# Mutating a minibinder against rat NADH dehydrogenase [ubiquinone] 1 alpha subcomplex assembly factor 3

Target sequence: MATALGFRCLYRTRPATLGRYVDRLWRSPSRGHRLSPADDELYQRTRISLLQNEFPQAVYIDSYNSRGFTINGNRVFGPCALLPQTVVQWNVGSHQDITEESFSIFWMLEPRIEIVVVGTGNKTERLHSQVLQAMRQRGIAVEIQDTPNACATFNFLCHEGRVTGAALIPPPGETALASSGQTTE

Starting binder, 88 residues: MKLKNFKLLFGLFDSEIKFKFESKEDQEEILEEILEQIKEALEEEENFFAADIDIKPGEIYLKIRNLIKRDENGKPIKSIKYIKIRKQ

Folding the sequences together gives this model.
């Protein structure tokens, strides 16, 4: 049983053939079938393991401070973007760095994101109108708040069953003494 | 359309992301970025994960599983990493 849980690493990357592989997908009829019995057996074992966690847990923000967030019991450092079933690091240092491309992940998802809650730090800050227009054009509502309020709003909207994203910048350290100095982590 | 402003977290969360594309060029660009980030994560000694990538026209379905195991003392136990790519 222990050896059955030890997976072989299939880390072979094929950058030289990536374009050809995608070309075959777009030109060929879609086939939801495996290409070999070995792939089927490995896929089934992986799928069974993932199904033991029936759903990836919905993302929930436990706490925050000036260095980051605790999400589903895990510490995420720095600015982050939250999706319904994952968290990613967000390459934004401050609200001033936010561009249209800073939100690109939210418009390439299925199911479609209904609303993104943006936490701009200690205070509610303005975003460039181009950013808001790009999101509106894609049918995604944007709610801009200070980060403490954004965290509460995100958790609330997810609890209501809304397909919700968040883009969060940790509040600065001076404010953290007043609002988040009592982390239970 | 780019994923460069985001760094995927491997070995921390069990997660899944379904990407949808209107163009082959966008799908190729995002797939290349995902694979690049997986390659970087594979090179990290303390990062143990599985990544399954299911690809079909206009879609990439990425599943990530945290494979870090810990003993009775909370010390990490090494496990095997793997990446599986399937046409669906």
């Amino acid at each position: 049983m222990a050896t059955a849980l030890g997976f072989r690493c299939l880390y072979r990357t094929r950058p030289a053939t990536l374009g050809r592989y995608v070309d075959r997908l777009w030109r060929s009829p879609s086939r939801g079938h495996r290409l070999s019995p070995a792939d089927d057996e490995l896929y089934q074992r992986t799928r069974i393991s993932l199904l033991q966690n029936e759903f990836p847990q919905a993302v929930y923000i436990d706490s925050y401070n000036s260095r980051g967030f605790t999400i589903n019991g895990n510490r995420v450092f720095g600015p982050c973007a939250l999706l319904p079933q994952t968290v990613v690091q967000w390459n934004v240092g401050s609200h001033q760095d936010i561009t249209e491309e800073s939100f690109s992940i939210f418009w390439m998802l299925e199911p479609r994101i209904e609303i993104v809650v943006v936490g701009t730090g200690n205070k509610t800050e303005r975003l460039h109108s181009q950013v808001l227009q790009a999101m509106r054009q894609r049918g995604i509502a944007v709610e801009i708040q200070d980060t403490p309020n954004a965290c509460a709003t995100f958790n609330f909207l997810c609890h209501e069953g809304r397909v919700t994203g968040a883009a969060l910048i940790p509040p600065p350290g001076e404010t953290a003494l007043a609002s988040s100095g009592q982390t239970t982590e | 359309m780019k994923l460069k402003n985001f760094k995927l977290l491997f070995g921390l969360f069990d997660s899944e992301i379904k990407f949808k594309f209107e163009s082959k060029e966008d799908q190729e660009e995002i797939l290349e970025e995902i694979l690049e980030q997986i390659k970087e994560a594979l090179e990290e000694e303390e990062n143990f994960f599985a990544a399954d990538i299911d690809i079909k026209p206009g879609e990439i379905y990425l599943k990530i599983r945290n494979l870090i195991k810990r003993d009775e003392n909370g010390k990490p136990i090494k496990s095997i990493k793997y990446i599986k790519i399937r046409k669906q």

The binder's opening loop pairs its backbone with target Q89 and N91, setting binder F6 among hydrophobic side chains. Its first strand forms backbone hydrogen bonds with target Q85, M108 and E110.

All structures and binding outcomes here are computed predictions, not assay measurements. Each trial mutates the working design, meaning the best so far. Residues belong to the binder unless marked "target".

## Trial 1: K4N, E16H, K20I, E28H

Problem: Before I order this variant, should I expect better or worse binding?

Solution: Neither; the prediction is about the same, so the mutations are dropped. On the first strand, H16 adds hydrogen bonds to target S49 and N53, while I20 loses the salt bridge to target E110. These effects may offset each other, and both positions keep their backbone bonds.

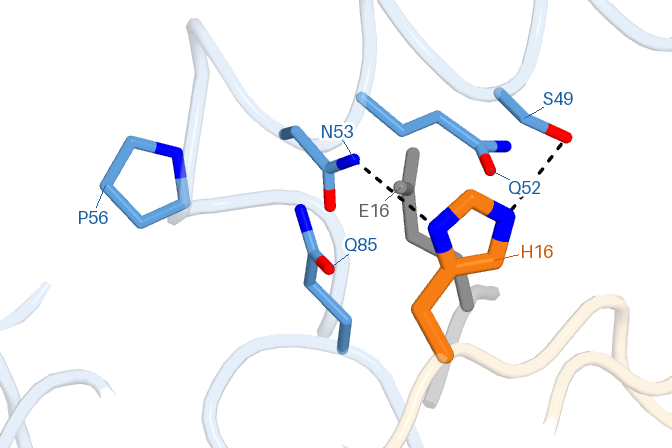
E16H, with the old side chain gray, the new one orange, and target S49, N53, P56 and Q85 blue. In every panel, a dashed line is a polar contact in that particular model; the text counts only contacts that most of the models share.

## Trial 2: K24L, P57L

Problem: Do these leucines improve binding, or are they a liability?

Solution: They are predicted to be neutral and are not kept. Neither helix position 24 nor loop position 57 holds a steady target contact before or after, although the binder adopts a different pose.

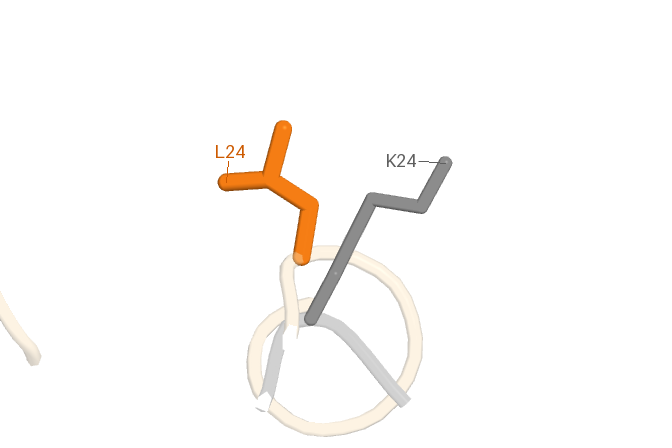
K24L, with the old binder overlaid on the new pose and no target residue near enough to draw.

## Trial 3: L9W, K20V, L35V, I80E

Problem: At your best estimate, does this set strengthen, weaken or preserve binding?

Solution: It weakens predicted binding and is discarded. In the opening loop, W9 meets the same target residues as leucine, including target V76 and V88, but the pose shifts and E16 loses its backbone bond to target Q85. The bulky ring may displace the neighboring strand. V20 gives up the salt bridge, though trial 1 tolerates that loss.

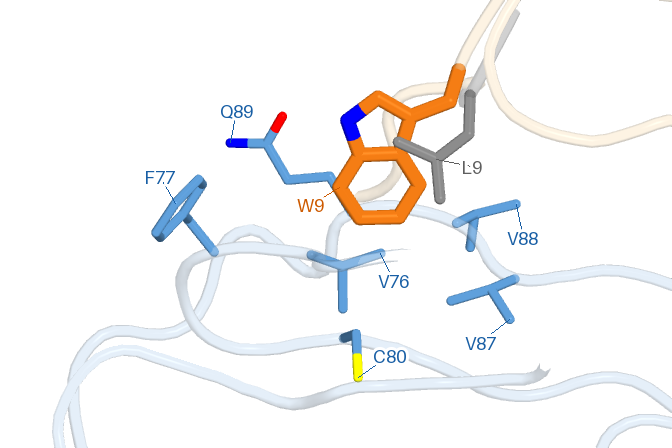
L9W beside target V76, V87, V88 and Q89.

## Trial 4: F13M, I80K

Problem: Suppose someone swaps in this pair. Is that an upgrade?

Solution: Yes, a predicted upgrade, and both enter the working design. Loop residue 13 leaves target I71, N74, V76 and V87 for target N72, while L12 reaches target V76. Flexible methionine may let the loop settle more comfortably. K80 has no lasting contact, but neither mutation is tested alone.

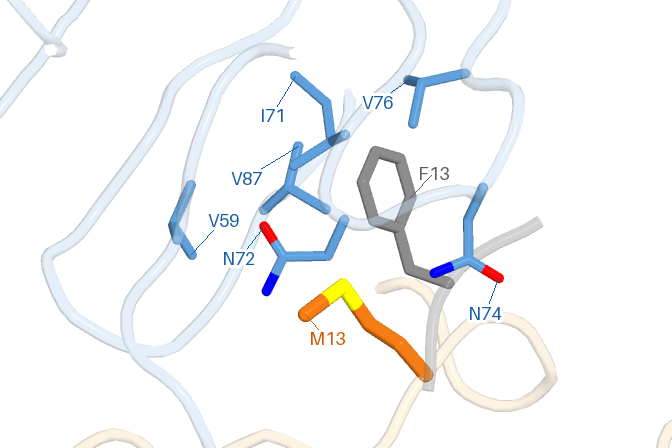
F13M near target I71, N72, N74 and V76.

## Trial 5: K7G, D52E, K80N, Q88N

Problem: Is this variant better, worse or the same as the working design?

Solution: About the same, as modelled, so it is set aside. G7 stops packing against target Q89 but keeps the backbone bond, which needs no side chain. Terminal N88 hydrogen-bonds to target A2 and T3, and N80 meets target R20, without net benefit.

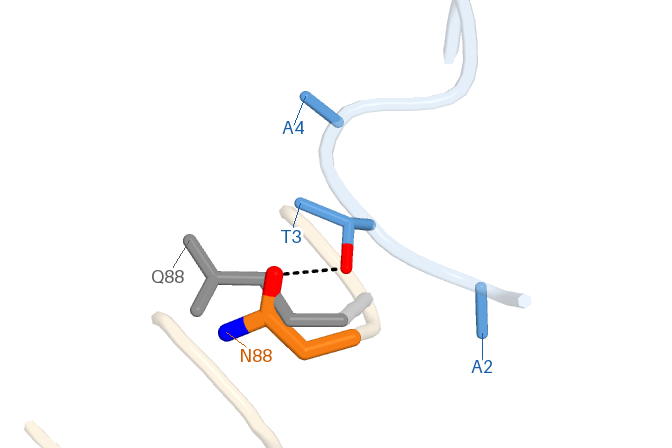
Q88N near target A2, T3 and A4, with the old binder overlaid on the new pose.

## Trial 6: L42M, D52E, E59K, K87V

Problem: Would you label this variant a gain, a loss or neutral?

Solution: A slight predicted gain, and all four carry forward. On the third strand, E59K reverses a charge and forms a salt bridge with target E110, which also gains a hydrogen bond from Y61. Helix residue M42 packs against target F7, and V87 against target L25. Charge pairing and hydrophobic contact could both contribute.

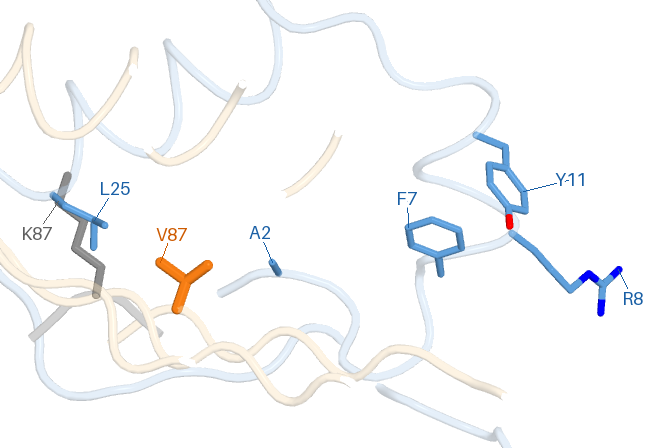
K87V with target F7, Y11 and L25.

## Trial 7: K20F, R65S

Problem: If I order this variant, is it likely to bind better or worse?

Solution: Neither; computed binding is similar, and the working design stands. F20 keeps the backbone bond to target M108, as isoleucine and valine do, with no added contact from its ring. On the third strand, S65 rests against target L51.

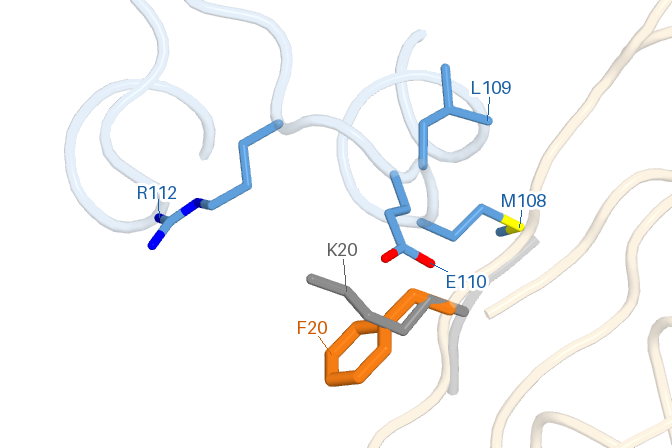
K20F beside target M108, L109 and E110.

## Trial 8: M1G, F10P, E16I

Problem: Do these mutations help binding or hinder it?

Solution: They slightly improve predicted binding and are kept. I16 retains the backbone bond to target Q85 and adds packing against target P56 and Q85. Its branched side chain suits a strand, which may help. G1 and P10 lack steady target contacts, though proline could stiffen the loop.

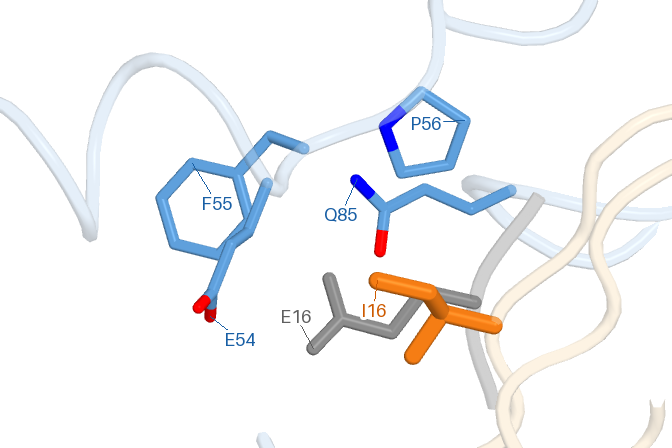
E16I beside target E54, F55, P56 and Q85.

## Trial 9: L35Y, K39N, M42F

Problem: Would you estimate that this set strengthens, weakens or preserves binding?

Solution: It roughly preserves predicted binding and is not adopted. Along the helix, Y35 spreads across target L10, T13, P15 and L18, N39 hydrogen-bonds to the backbone of target R12, and F42 meets target Y11. Extra contact with the target's N-terminal region does not appear to be enough.

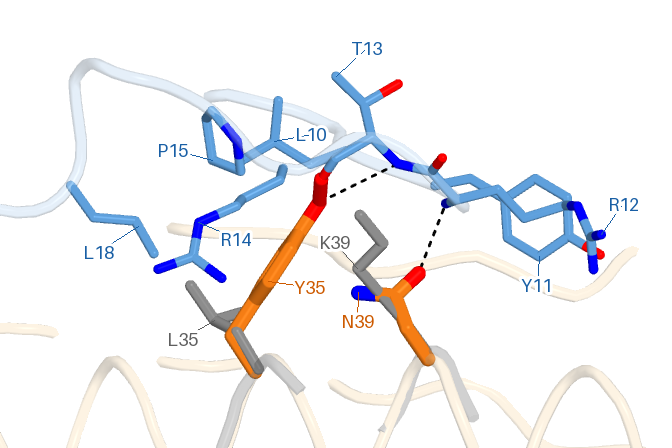
L35Y and K39N with target L10, R12, T13, P15 and L18.

## Trial 10: K7G, I16E, M42E, I85L

Problem: Would swapping in these four be an upgrade?

Solution: No, a predicted downgrade, so none is kept. E16 only grazes target P56 and Q85 and loses its backbone bond, while N5 loses its bond to target E101. A salt bridge from E42 to target R12 does not rescue the set. Together with trial 8, this suggests isoleucine suits position 16, without isolating it.

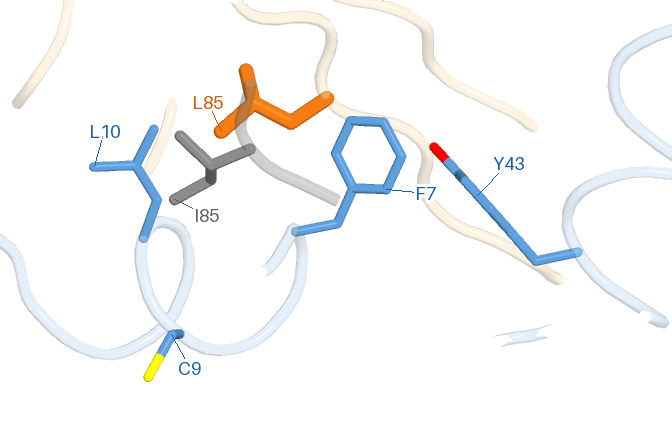
I85L among target F7, C9, L10 and Y43.

## Trial 11: F6L, M13L, E28M, I85F

Problem: Can you tell me whether this variant binds better, worse or the same?

Solution: Slightly worse, by prediction, and it is dropped. L6 still reaches target V88 and I105 but loses target A81, W90, S102 and F103. Leucine probably underfills this partly aromatic pocket. L13 and M28 keep similar partners, while F85 gains packing against target L10 and L18.

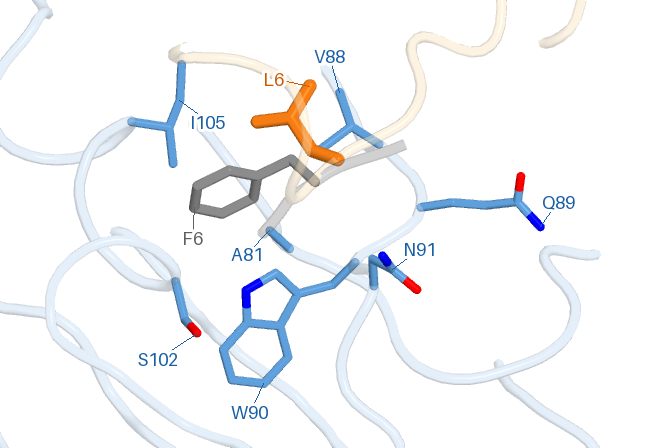
F6L among target A81, V88, W90 and I105.

## Trial 12: N5D, M13Q, K39F

Problem: Which label fits these mutations: gain, loss or neutral?

Solution: A computed loss, so the working design stays. D5 keeps its backbone pairing with target N91 but trades the bond to target E101's backbone for one to target S102. Aspartate lacks asparagine's donor group and may be repelled by that glutamate. Q13 moves to target N74, and F6 and L9 both lose target V88, so the cause may be shared.

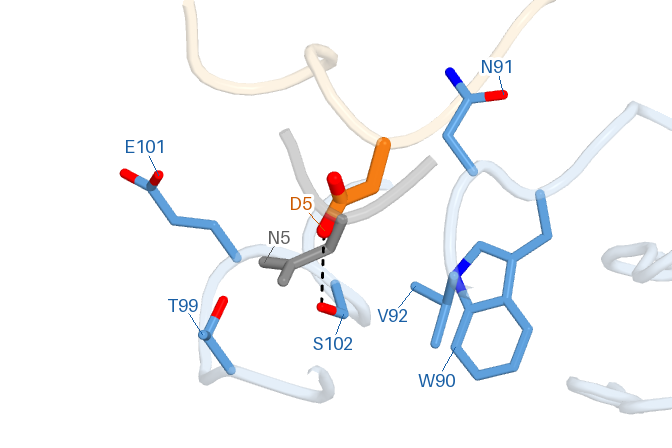
N5D near target N91, V92, E101 and S102.

## Trial 13: Y82V, I83Y

Problem: I am considering ordering this variant. Does it bind better or worse?

Solution: Worse; predicted binding drops, and the pair is discarded. On the fourth strand, Y83 contacts target L10 instead of target Y11, and V82 only brushes the target. The pose shifts, separating L9 from target V88 and breaking N5's bond to target E101, so the harm may be indirect.

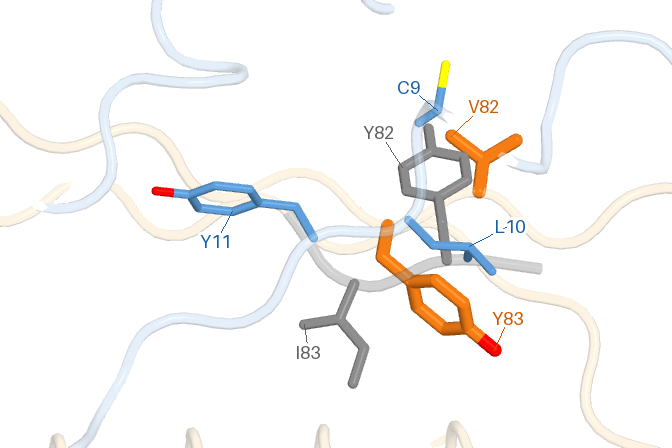
I83Y and Y82V beside target C9, L10 and Y11.

## Trial 14: K2L, I30V, F48Y, I68T

Problem: Is this set an improvement or a liability?

Solution: A slight predicted improvement, and all four are kept. L2 retains the backbone bond to target S104 and adds packing against target M108, which helix residue 30 still touches. Covering that methionine may help, although K2 also reaches it in several losing variants. Y48 and T68 make no steady contact, so the cause remains uncertain.

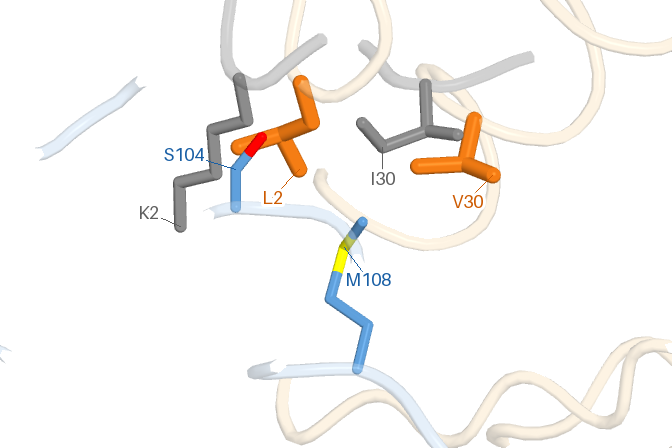
K2L and I30V with target S104 and M108.

## The final design

The overall best combines trials 4, 6, 8 and 14. It is predicted to bind far better than the start, with a confidently modelled interface.

Final sequence: GLLKNFKLLPGLMDSIIKFKFESKEDQEEVLEEILEQIKEAMEEEENYFAAEIDIKPGKIYLKIRNLTKRDENGKPIKSKKYIKIRVQ

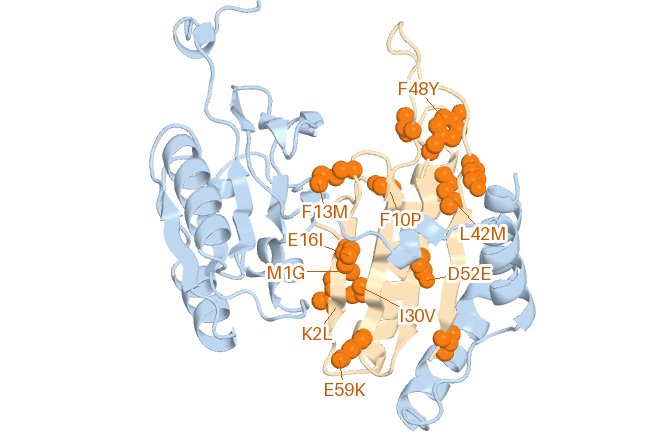
The final complex, with the target pale blue, the binder pale orange, and side chains that differ from the start as orange spheres.

## What does this target want from a binder?

The predictions favor backbone pairing from binder positions 5 and 7 to target N91 and Q89, and from positions 16, 18 and 20 to target Q85, E110 and M108. Around that framework, they favor a hydrogen-bond donor at 5, an aromatic ring at 6, leucine at 9, flexible methionine at 13 and a branched hydrophobic residue at 16. Nonpolar residues at 2 and 30 cover target M108, and a positive charge at 59 complements target E110. Position 20 appears tolerant.

They disfavor sets that put an acid at 5 or 16, shrink 6, enlarge 9 or remodel 82 and 83. Added contacts near the target's N-terminus bring no reliable reward. Because every trial combines mutations, each preference remains an inference.